# A helical minibinder against a PEP-CTERM protein

The surface this binder covered was a patch of glycine-rich strands, bordered by loops and a short helix and dotted with aromatic and charged side chains. It belongs to a PEP-CTERM sorting domain-containing protein from Pseudoduganella.

The target sequence: MEASMLKQLINAGILACLCGSAQAAATWNFQYQGFLDSRDGVFHADRQVNGSFVGGDWNANGIVERSEITSLVLNGVDYVICEPSTNAYYVCSIEAFNYSAADGLVFTAGERGKDPEGLVGGGHYFVSGEGEYHYRYRPGFEENYSYRWTPETTFTITAVPEPSTWAMLGAGLLLTAAAVRRGRRA

The starting design, a 67-residue minibinder: QKDLKKELLKLFQQMLQKMEKKEKKKKNGKNGKDFKAFKKFFKTFSKNLKNMSPQELQFFYRFFTRQ

Co-folded model of the target and the binder:
């Protein structure tokens, strides 16, 4: 195999790897542990908010912003995915989101349902650093309670690159290896 | 989910029946507007059940079954 063919194949593999790695996404998994329950005024060390978000810092400003995520899960509900389900009787939305290692994780997200006349309704929403809020109402009935963030509430977060990023790197390495093998056949 | 849609419709019908009984006991007619508005909401909600996302179905199920 001629040296010019090998250089072309290596350059194509390098370019493919560079293009793939420049577009890499990740999943962040996070957990908050321990909350004050407004109903009894007691800190519940076993109460958790488990979440994840998927995205990347696509504009390279050091912050993963709301426009840069494709998923935000809080205790089993994905607020990016449910947002298009919004209609006259049900709203799912993300009012705020950003993450950086320096400034931490900020979000406001939730669901609510109501009739447009305001007789029946309720909601469940999160304000990071403040509380997780539950409310519902109908004629003759009203319920409100919250789980509040406290100084004893703990936070962990980890990032895992997307499997497609690993697949693209692996494909680039296989193409480079194949080019080297073809060069030796001759 | 078929079972979740059936259960939610059953819960809504029970709530509508309960509100209808309360409306018949009141004489001033003020709750007639509230009951009419709720019937309209239930009718529209029932039509939308077949097109609801899993997230919306689970939200309303939790909303109406939470103690």
């Amino acid at each position: 195999m001629e040296a010019s063919m090998l250089k072309q194949l290596i350059n194509a593999g390098i370019l493919a790897c560079l293009c793939g790695s420049a577009q890499a996404a990740a999943t962040w998994n996070f957990q908050y542990q321990g909350f004050l329950d407004s109903r009894d005024g007691v800190f519940h060390a076993d109460r958790q908010v488990n979440g994840s978000f998927v995205g990347g810092d696509w504009n390279a400003n050091g912050i993963v912003e709301r426009s840069e995520i494709t998923s935000l899960v809080l205790n089993g509900v994905d607020y990016v995915i449910c947002e298009p389900s919004t209609n006259a009787y049900y709203v799912c939305s993300i009012e705020a989101f950003n993450y950086s290692a320096a400034d931490g994780l900020v979000f406001t997200a939730g669901e609510r349902g109501k009739d447009p006349e305001g007789l029946v309704g309720g909601g469940h929403y999160f304000v990071s650093g403040e509380g997780e809020y539950h409310y519902r109402y109908r004629p003759g009935f009203e319920e409100n309670y919250s789980y509040r963030w406290t100084p004893e509430t703990t936070f962990t977060i980890t990032a895992v690159p997307e499997p497609s990023t690993w697949a693209m790197l692996g494909a680039g390495l296989l193409l480079t290896a194949a080019a080297v093998r073809r060069g030796r056949r001759a | 989910q078929k079972d979740l849609k059936k259960e939610l419709l059953k819960l809504f019908q029970q709530m509508l029946q309960k509100m209808e009984k309360k409306e018949k006991k009141k004489k001033n007619g003020k709750n007639g507007k509230d009951f009419k508005a709720f019937k309209k909401f239930f009718k529209t909600f029932s039509k939308n059940l077949k097109n609801m996302s899993p997230q919306e179905l689970q939200f309303f199920y939790r909303f109406f079954t939470r103690q």

All the structures and binding effects here came from computation, and none from measurement. Each candidate was made from the working design, the best so far, and compared with it.

## A37D

We began in the binder's second helix with A37D, and predicted affinity was higher. Alanine had rested against the target's Glu117 and Leu119; aspartate kept Leu119 and reached Pro139. The binder's Phe38 also met Pro139, and its Lys40 met Glu117 and Leu119, while contacts with the target's Tyr89 and Ser85 disappeared. Aspartate formed no salt bridge, so the benefit may have come from this reseating of the helix. The change was kept.

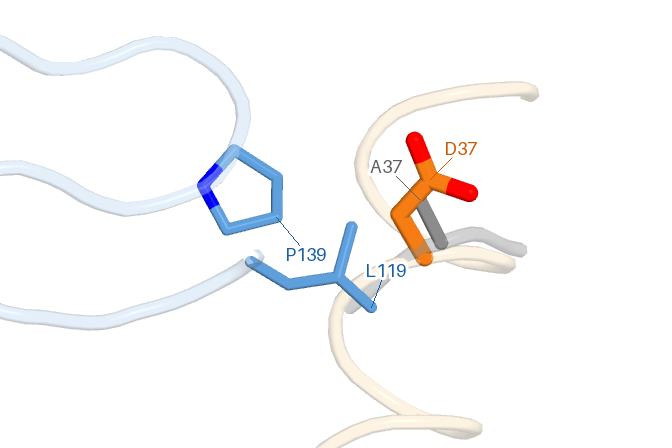
A37D beside the target's Leu119 and Pro139, with the old binder laid onto the new pose, the old side chain in gray, the new in orange and target residues in blue. Here and below, any dashes link polar atoms that lie close in one sampled model; the text goes by what most predictions agree on, which may be fewer bonds.

## F63L

With F63L, in the third helix, the modelled interface improved greatly. Leucine covered the target's Gly121, Gly122 and Arg136, as phenylalanine had, and preserved the backbone hydrogen bond to Arg136. Elsewhere, the binder's Phe38 gained the target's Arg138. Such similar contacts hardly explain so large a gain, though the smaller side chain may have sat more comfortably against the strands. Leu63 joined the working design.

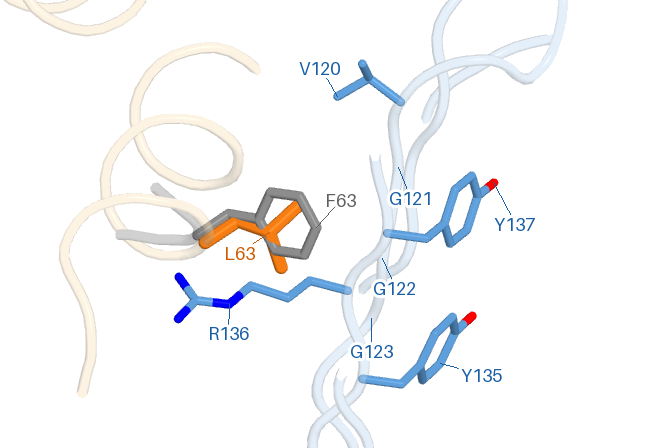
F63L among the target's Val120, Gly121, Gly122, Gly123 and Arg136.

## F59W

One turn back along that helix, F59W underperformed in silico. Both rings lay across the target's Tyr90, Glu111, Arg112 and Gly113, with tryptophan touching Gly122 in place of Gly123. But the binder's Phe38 lost the target's Arg138, its Gln55 lost Tyr90, and its Phe60 lost Lys114. The larger ring perhaps unsettled the packing around it, and Phe59 stayed.

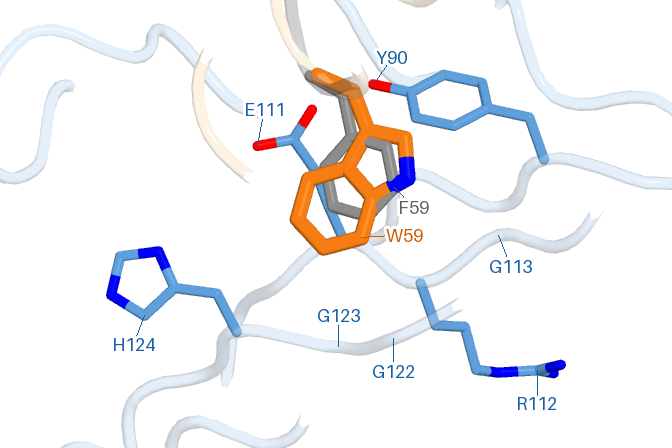
F59W against the target's Tyr90, Glu111, Arg112, Gly113, Gly122 and Gly123.

## T44Q

T44Q left predicted affinity essentially unchanged. In the second helix, threonine had leaned on the target's Pro116, whereas glutamine found no lasting partner. The binder's Arg62 picked up the target's Val77, and its Phe41 let go of Leu119. The Pro116 contact seemed dispensable, but with nothing gained overall, threonine remained.

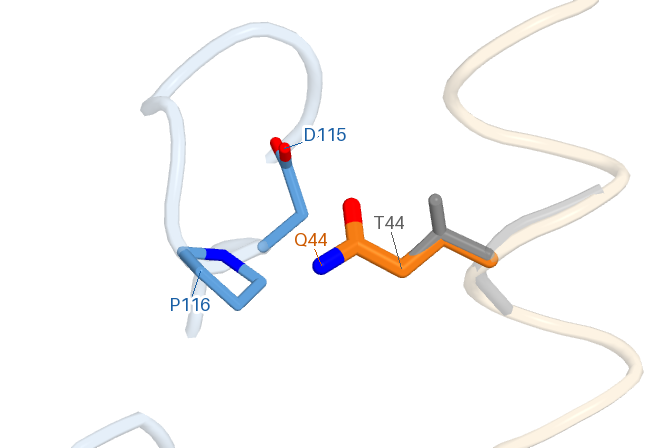
T44Q near the target's Asp115 and Pro116.

## M15K

The first-helix candidate M15K was inferior by the score. Methionine had packed against the target's Arg138. Lysine did too, but brought a positive charge close to the arginine's own, and the binder's Phe38 lost its contact there. Repulsion was a plausible cost, and the change was dropped.

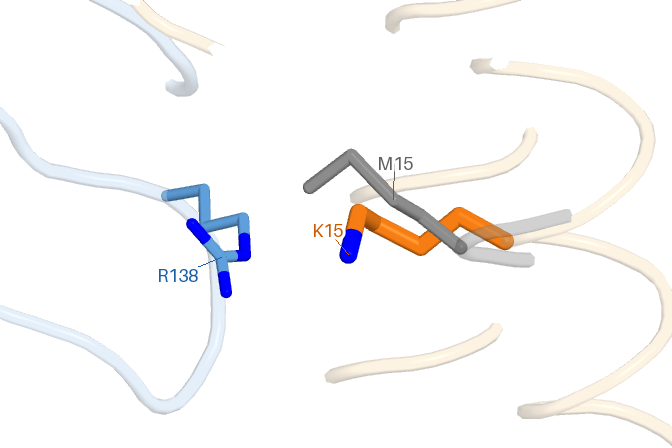
M15K next to the target's Arg138.

## M15A

At the same position, M15A also lowered predicted affinity. Alanine was too short to stay in touch with the target's Arg138. Taken with the lysine result, this suggested that the site favored a side chain both large enough to reach the arginine and uncharged. We kept Met15.

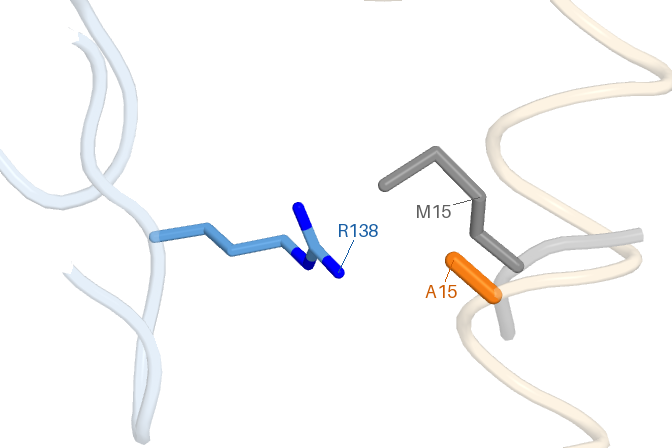
M15A and the target's Arg138.

## K40N/T44R/F59N/L63F

Under K40N/T44R/F59N/L63F, the modelled interface deteriorated sharply. Asn40 gave up the salt bridge to the target's Glu117, and Arg44 took it over. Asn59 held only Tyr90 of the broad patch that phenylalanine had covered. Phe63 moved onto that patch, abandoning Gly121 and the backbone hydrogen bond to Arg136, and the binder's Arg66 lost its hydrogen bond to the target's His134.

The third helix appeared to have lost its seating, although no single change could be blamed. None was carried forward.

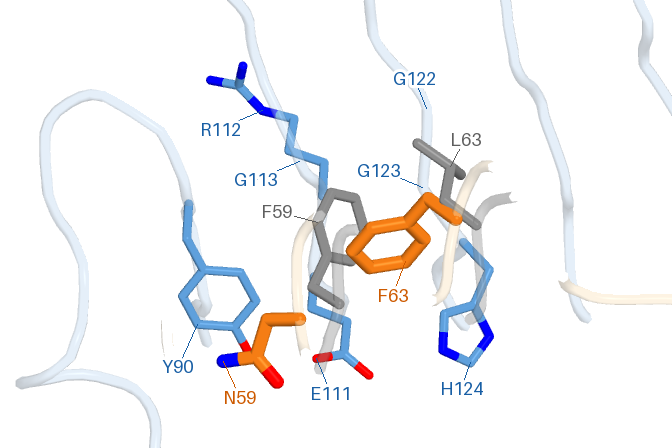
L63F and F59N over the target's Tyr90, Glu111, Arg112, Gly113, Gly122 and Gly123.

## K40R/Q55P/F59W/F60W

The combination K40R/Q55P/F59W/F60W outperformed the working design in silico. Arg40 maintained the salt bridge to the target's Glu117. Pro55 lost glutamine's hydrogen bond to Ser85 and its contact with Tyr90, and instead nestled against Cys82 and Ser85. It sat at the start of the third helix, where proline is often well tolerated. Trp59 covered much the same patch as before, while Trp60 kept Lys114 and traded Gly113 for the hydrophobic Val120.

F59W had been unfavorable alone, so its companions may have accommodated it or outweighed its cost. The credit could not be divided, and all four entered the working design.

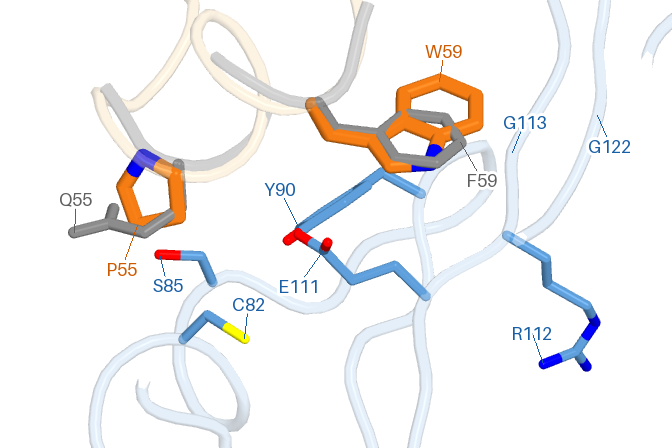
F59W and Q55P with the target's Cys82, Ser85, Tyr90, Glu111, Arg112 and Gly113.

## T44Q

On this new background, T44Q came out level by the score. Once more, glutamine gave up the target's Pro116, and the binder's Phe41 slipped off Leu119. The repeat strengthened the impression that this packing mattered little. Thr44 was retained.

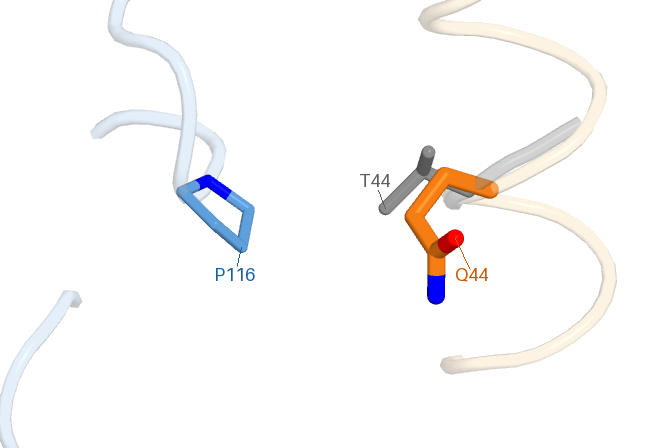
T44Q beside the target's Pro116.

## W59F

The reversion W59F made no real difference to predicted affinity. Phenylalanine covered the target's Tyr90 and Glu111 through Gly113, swapping Gly122 for Gly123. The binder's Phe38 regained the target's Arg138, and its Trp60 reached Gly121. Either ring served here, which suggested that the earlier gain had come from the other members of that combination. The working design kept Trp59.

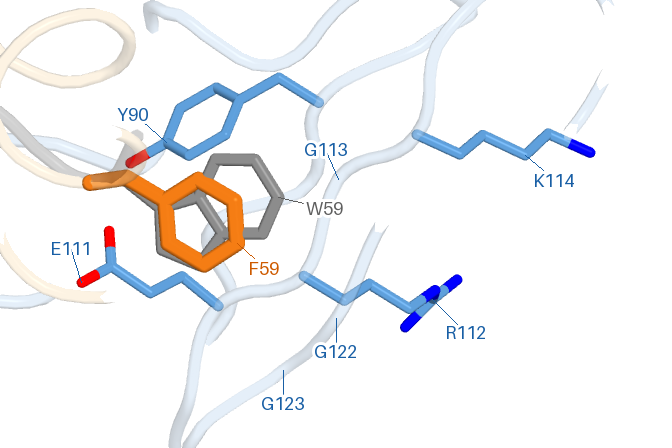
W59F across the target's Tyr90, Glu111, Arg112, Gly113, Gly122 and Gly123.

## M15I

With M15I, the modelled interface held steady. Isoleucine packed against the target's Arg138 as methionine had, and the binder's Phe38 touched it too. This fitted the idea that a sizeable nonpolar side chain was enough. Met15 remained.

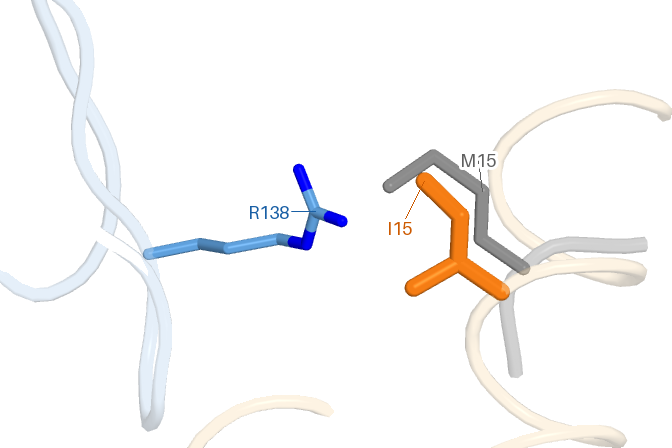
M15I against the target's Arg138.

## D37E

D37E performed on a par with the working design in silico. Glutamate met the same target residues as aspartate, Leu119 and Pro139, so the extra methylene apparently offered nothing new. We stayed with Asp37.

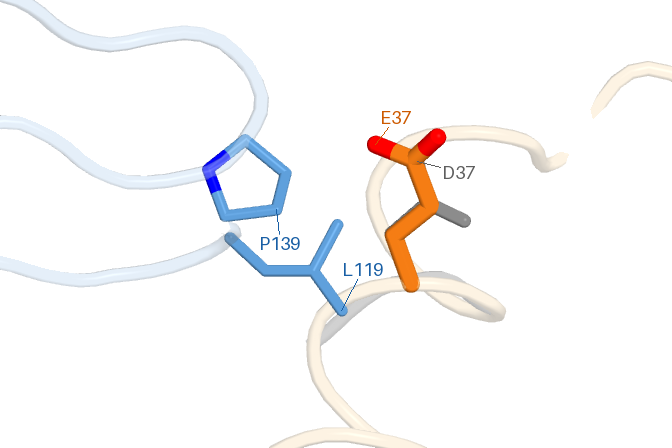
D37E by the target's Leu119 and Pro139.

## N48L

Predicted affinity was about the same after N48L. Asparagine, in the second helix, had only grazed the target's Pro116, and leucine packed against it. Removing a contact with this proline had cost nothing evident, and now adding one earned nothing. The change was not adopted.

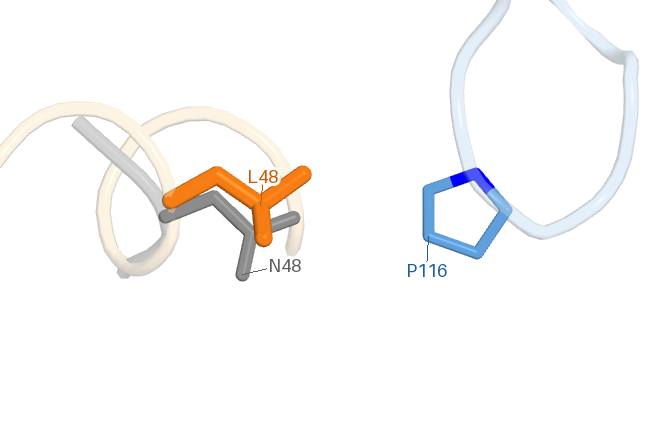
N48L near the target's Pro116.

## E56Q

By the score, E56Q was neither superior nor inferior. In the third helix, glutamine reproduced glutamate's hydrogen bond to the target's Asn87 and its packing on Tyr90. The negative charge therefore seemed unnecessary, though Glu56 stayed in place.

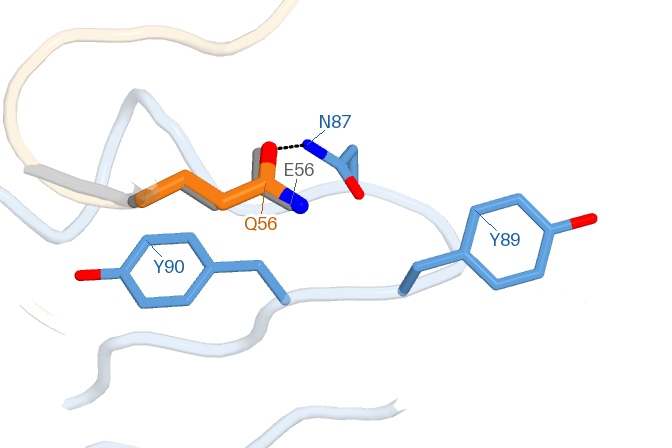
E56Q with the target's Asn87, Tyr89 and Tyr90.

## R66V

In the binder's C-terminal tail, R66V made predicted affinity much lower. Arginine had hydrogen-bonded to the target's backbone at Gly123 and Tyr135, and had both packed against and hydrogen-bonded to His134, despite the like charge of Arg136 nearby. Valine, short and nonpolar, merely brushed Arg136.

The whole binder shifted: its Asp34, Asp37 and Phe38 all lost the target's Pro139, and Asp37 came close to the similarly charged Glu117. Arg66 looked like an anchor for the pose, and it was kept.

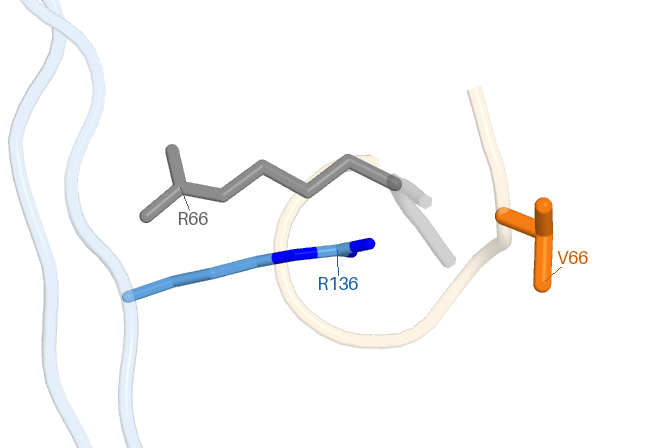
R66V near the target's Arg136, with the old binder laid onto the new pose.

## M19W/F38P/R40K/R66L

The candidate M19W/F38P/R40K/R66L underperformed badly in silico. Trp19 packed on the target's Leu119 and Pro139, where methionine had scarcely reached Pro139, and Lys40 preserved the Glu117 salt bridge. But Pro38 surrendered phenylalanine's hold on Val120 and Pro139, and may have distorted the second helix. Leu66 rested on Arg136 without any of arginine's hydrogen bonds. Either loss could have contributed, and the whole set was discarded.

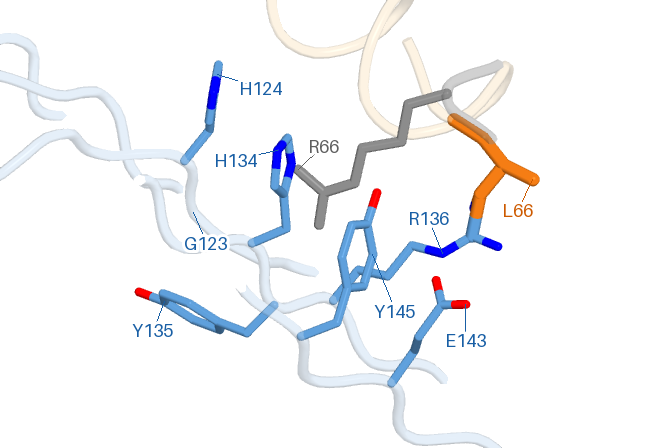
R66L among the target's Gly123, His134, Tyr135 and Arg136.

## E56P

The modelled interface deteriorated with E56P. Proline touched the target's Ser85 and Tyr90 but could not hydrogen-bond to Asn87. The binder's Pro55 lost the target's Cys82, and new contacts from the second helix to Tyr89 did not compensate. Since glutamine had been tolerated, the likely cost was the missing hydrogen bond, or the stiffness of consecutive prolines. Glu56 was retained.

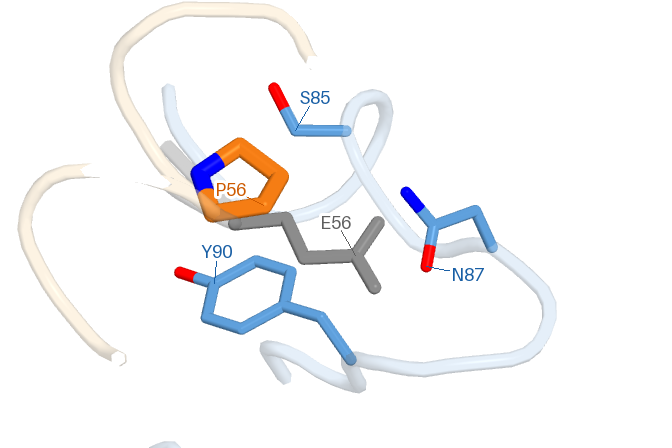
E56P beside the target's Ser85, Asn87 and Tyr90.

## K36E/N48D/W59F/R66D

K36E/N48D/W59F/R66D was inferior by the score. Position 36 had no stable partner before or after, Asp48 lost a faint contact with the target's Pro116, and Phe59 took its familiar patch. Asp66 only skimmed the target's His134, Arg136 and Tyr145, with no salt bridge to replace arginine's hydrogen bonds. That loss was the likeliest cause, given R66V and the neutral W59F, though it was not isolated here. The working design stood.

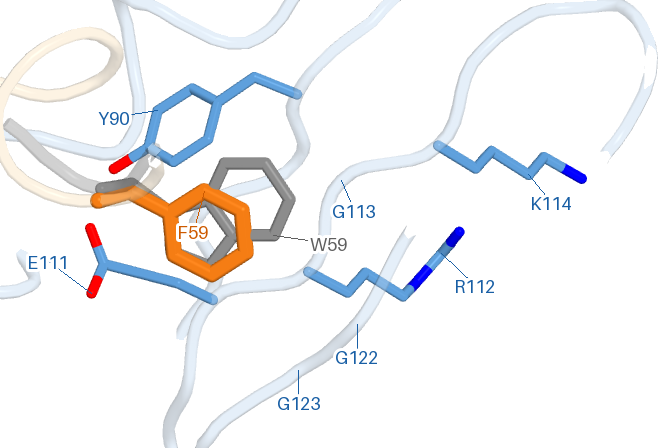
W59F over the target's Tyr90, Glu111, Arg112, Gly113, Gly122 and Gly123.

## What this target wants from a binder

The best design overall carried A37D/K40R/Q55P/F59W/F60W/F63L. Its predicted affinity was much higher than that of the start, and its interface was modelled with confidence.

The final sequence: QKDLKKELLKLFQQMLQKMEKKEKKKKNGKNGKDFKDFKRFFKTFSKNLKNMSPPELQWWYRLFTRQ

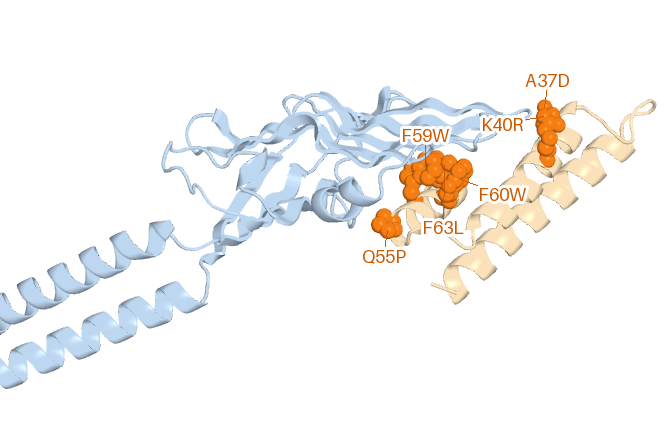
The whole final complex, with the target in pale blue, the binder in pale orange and side chains that differ from the start as orange spheres.

The predictions put most weight on the binder's third helix and tail. They favored leucine over phenylalanine at 63, against the target's Gly121, Gly122 and Arg136, and arginine at 66, bonded to His134 and the nearby backbone. Position 59 accepted either aromatic ring over Tyr90 and Gly113, with tryptophan depending on its neighbors, and position 56 suited glutamate or glutamine facing Asn87. Pro55 and Trp60 were favored only as part of a group.

Across the other helices, the models favored a sizeable nonpolar residue at 15 against the target's Arg138, and an acidic one at 37 beside Leu119 and Pro139. The best design also held Phe38 on Val120 and a positive charge at 40 for Glu117, though neither was tested alone. Packing on Pro116 from positions 44 or 48 mattered little.

The predictions argued against lysine or alanine at 15, proline at 56 and, less directly, proline at 38 or asparagine at 59. Above all, they favored keeping Arg66, since every candidate that replaced it had lower predicted affinity.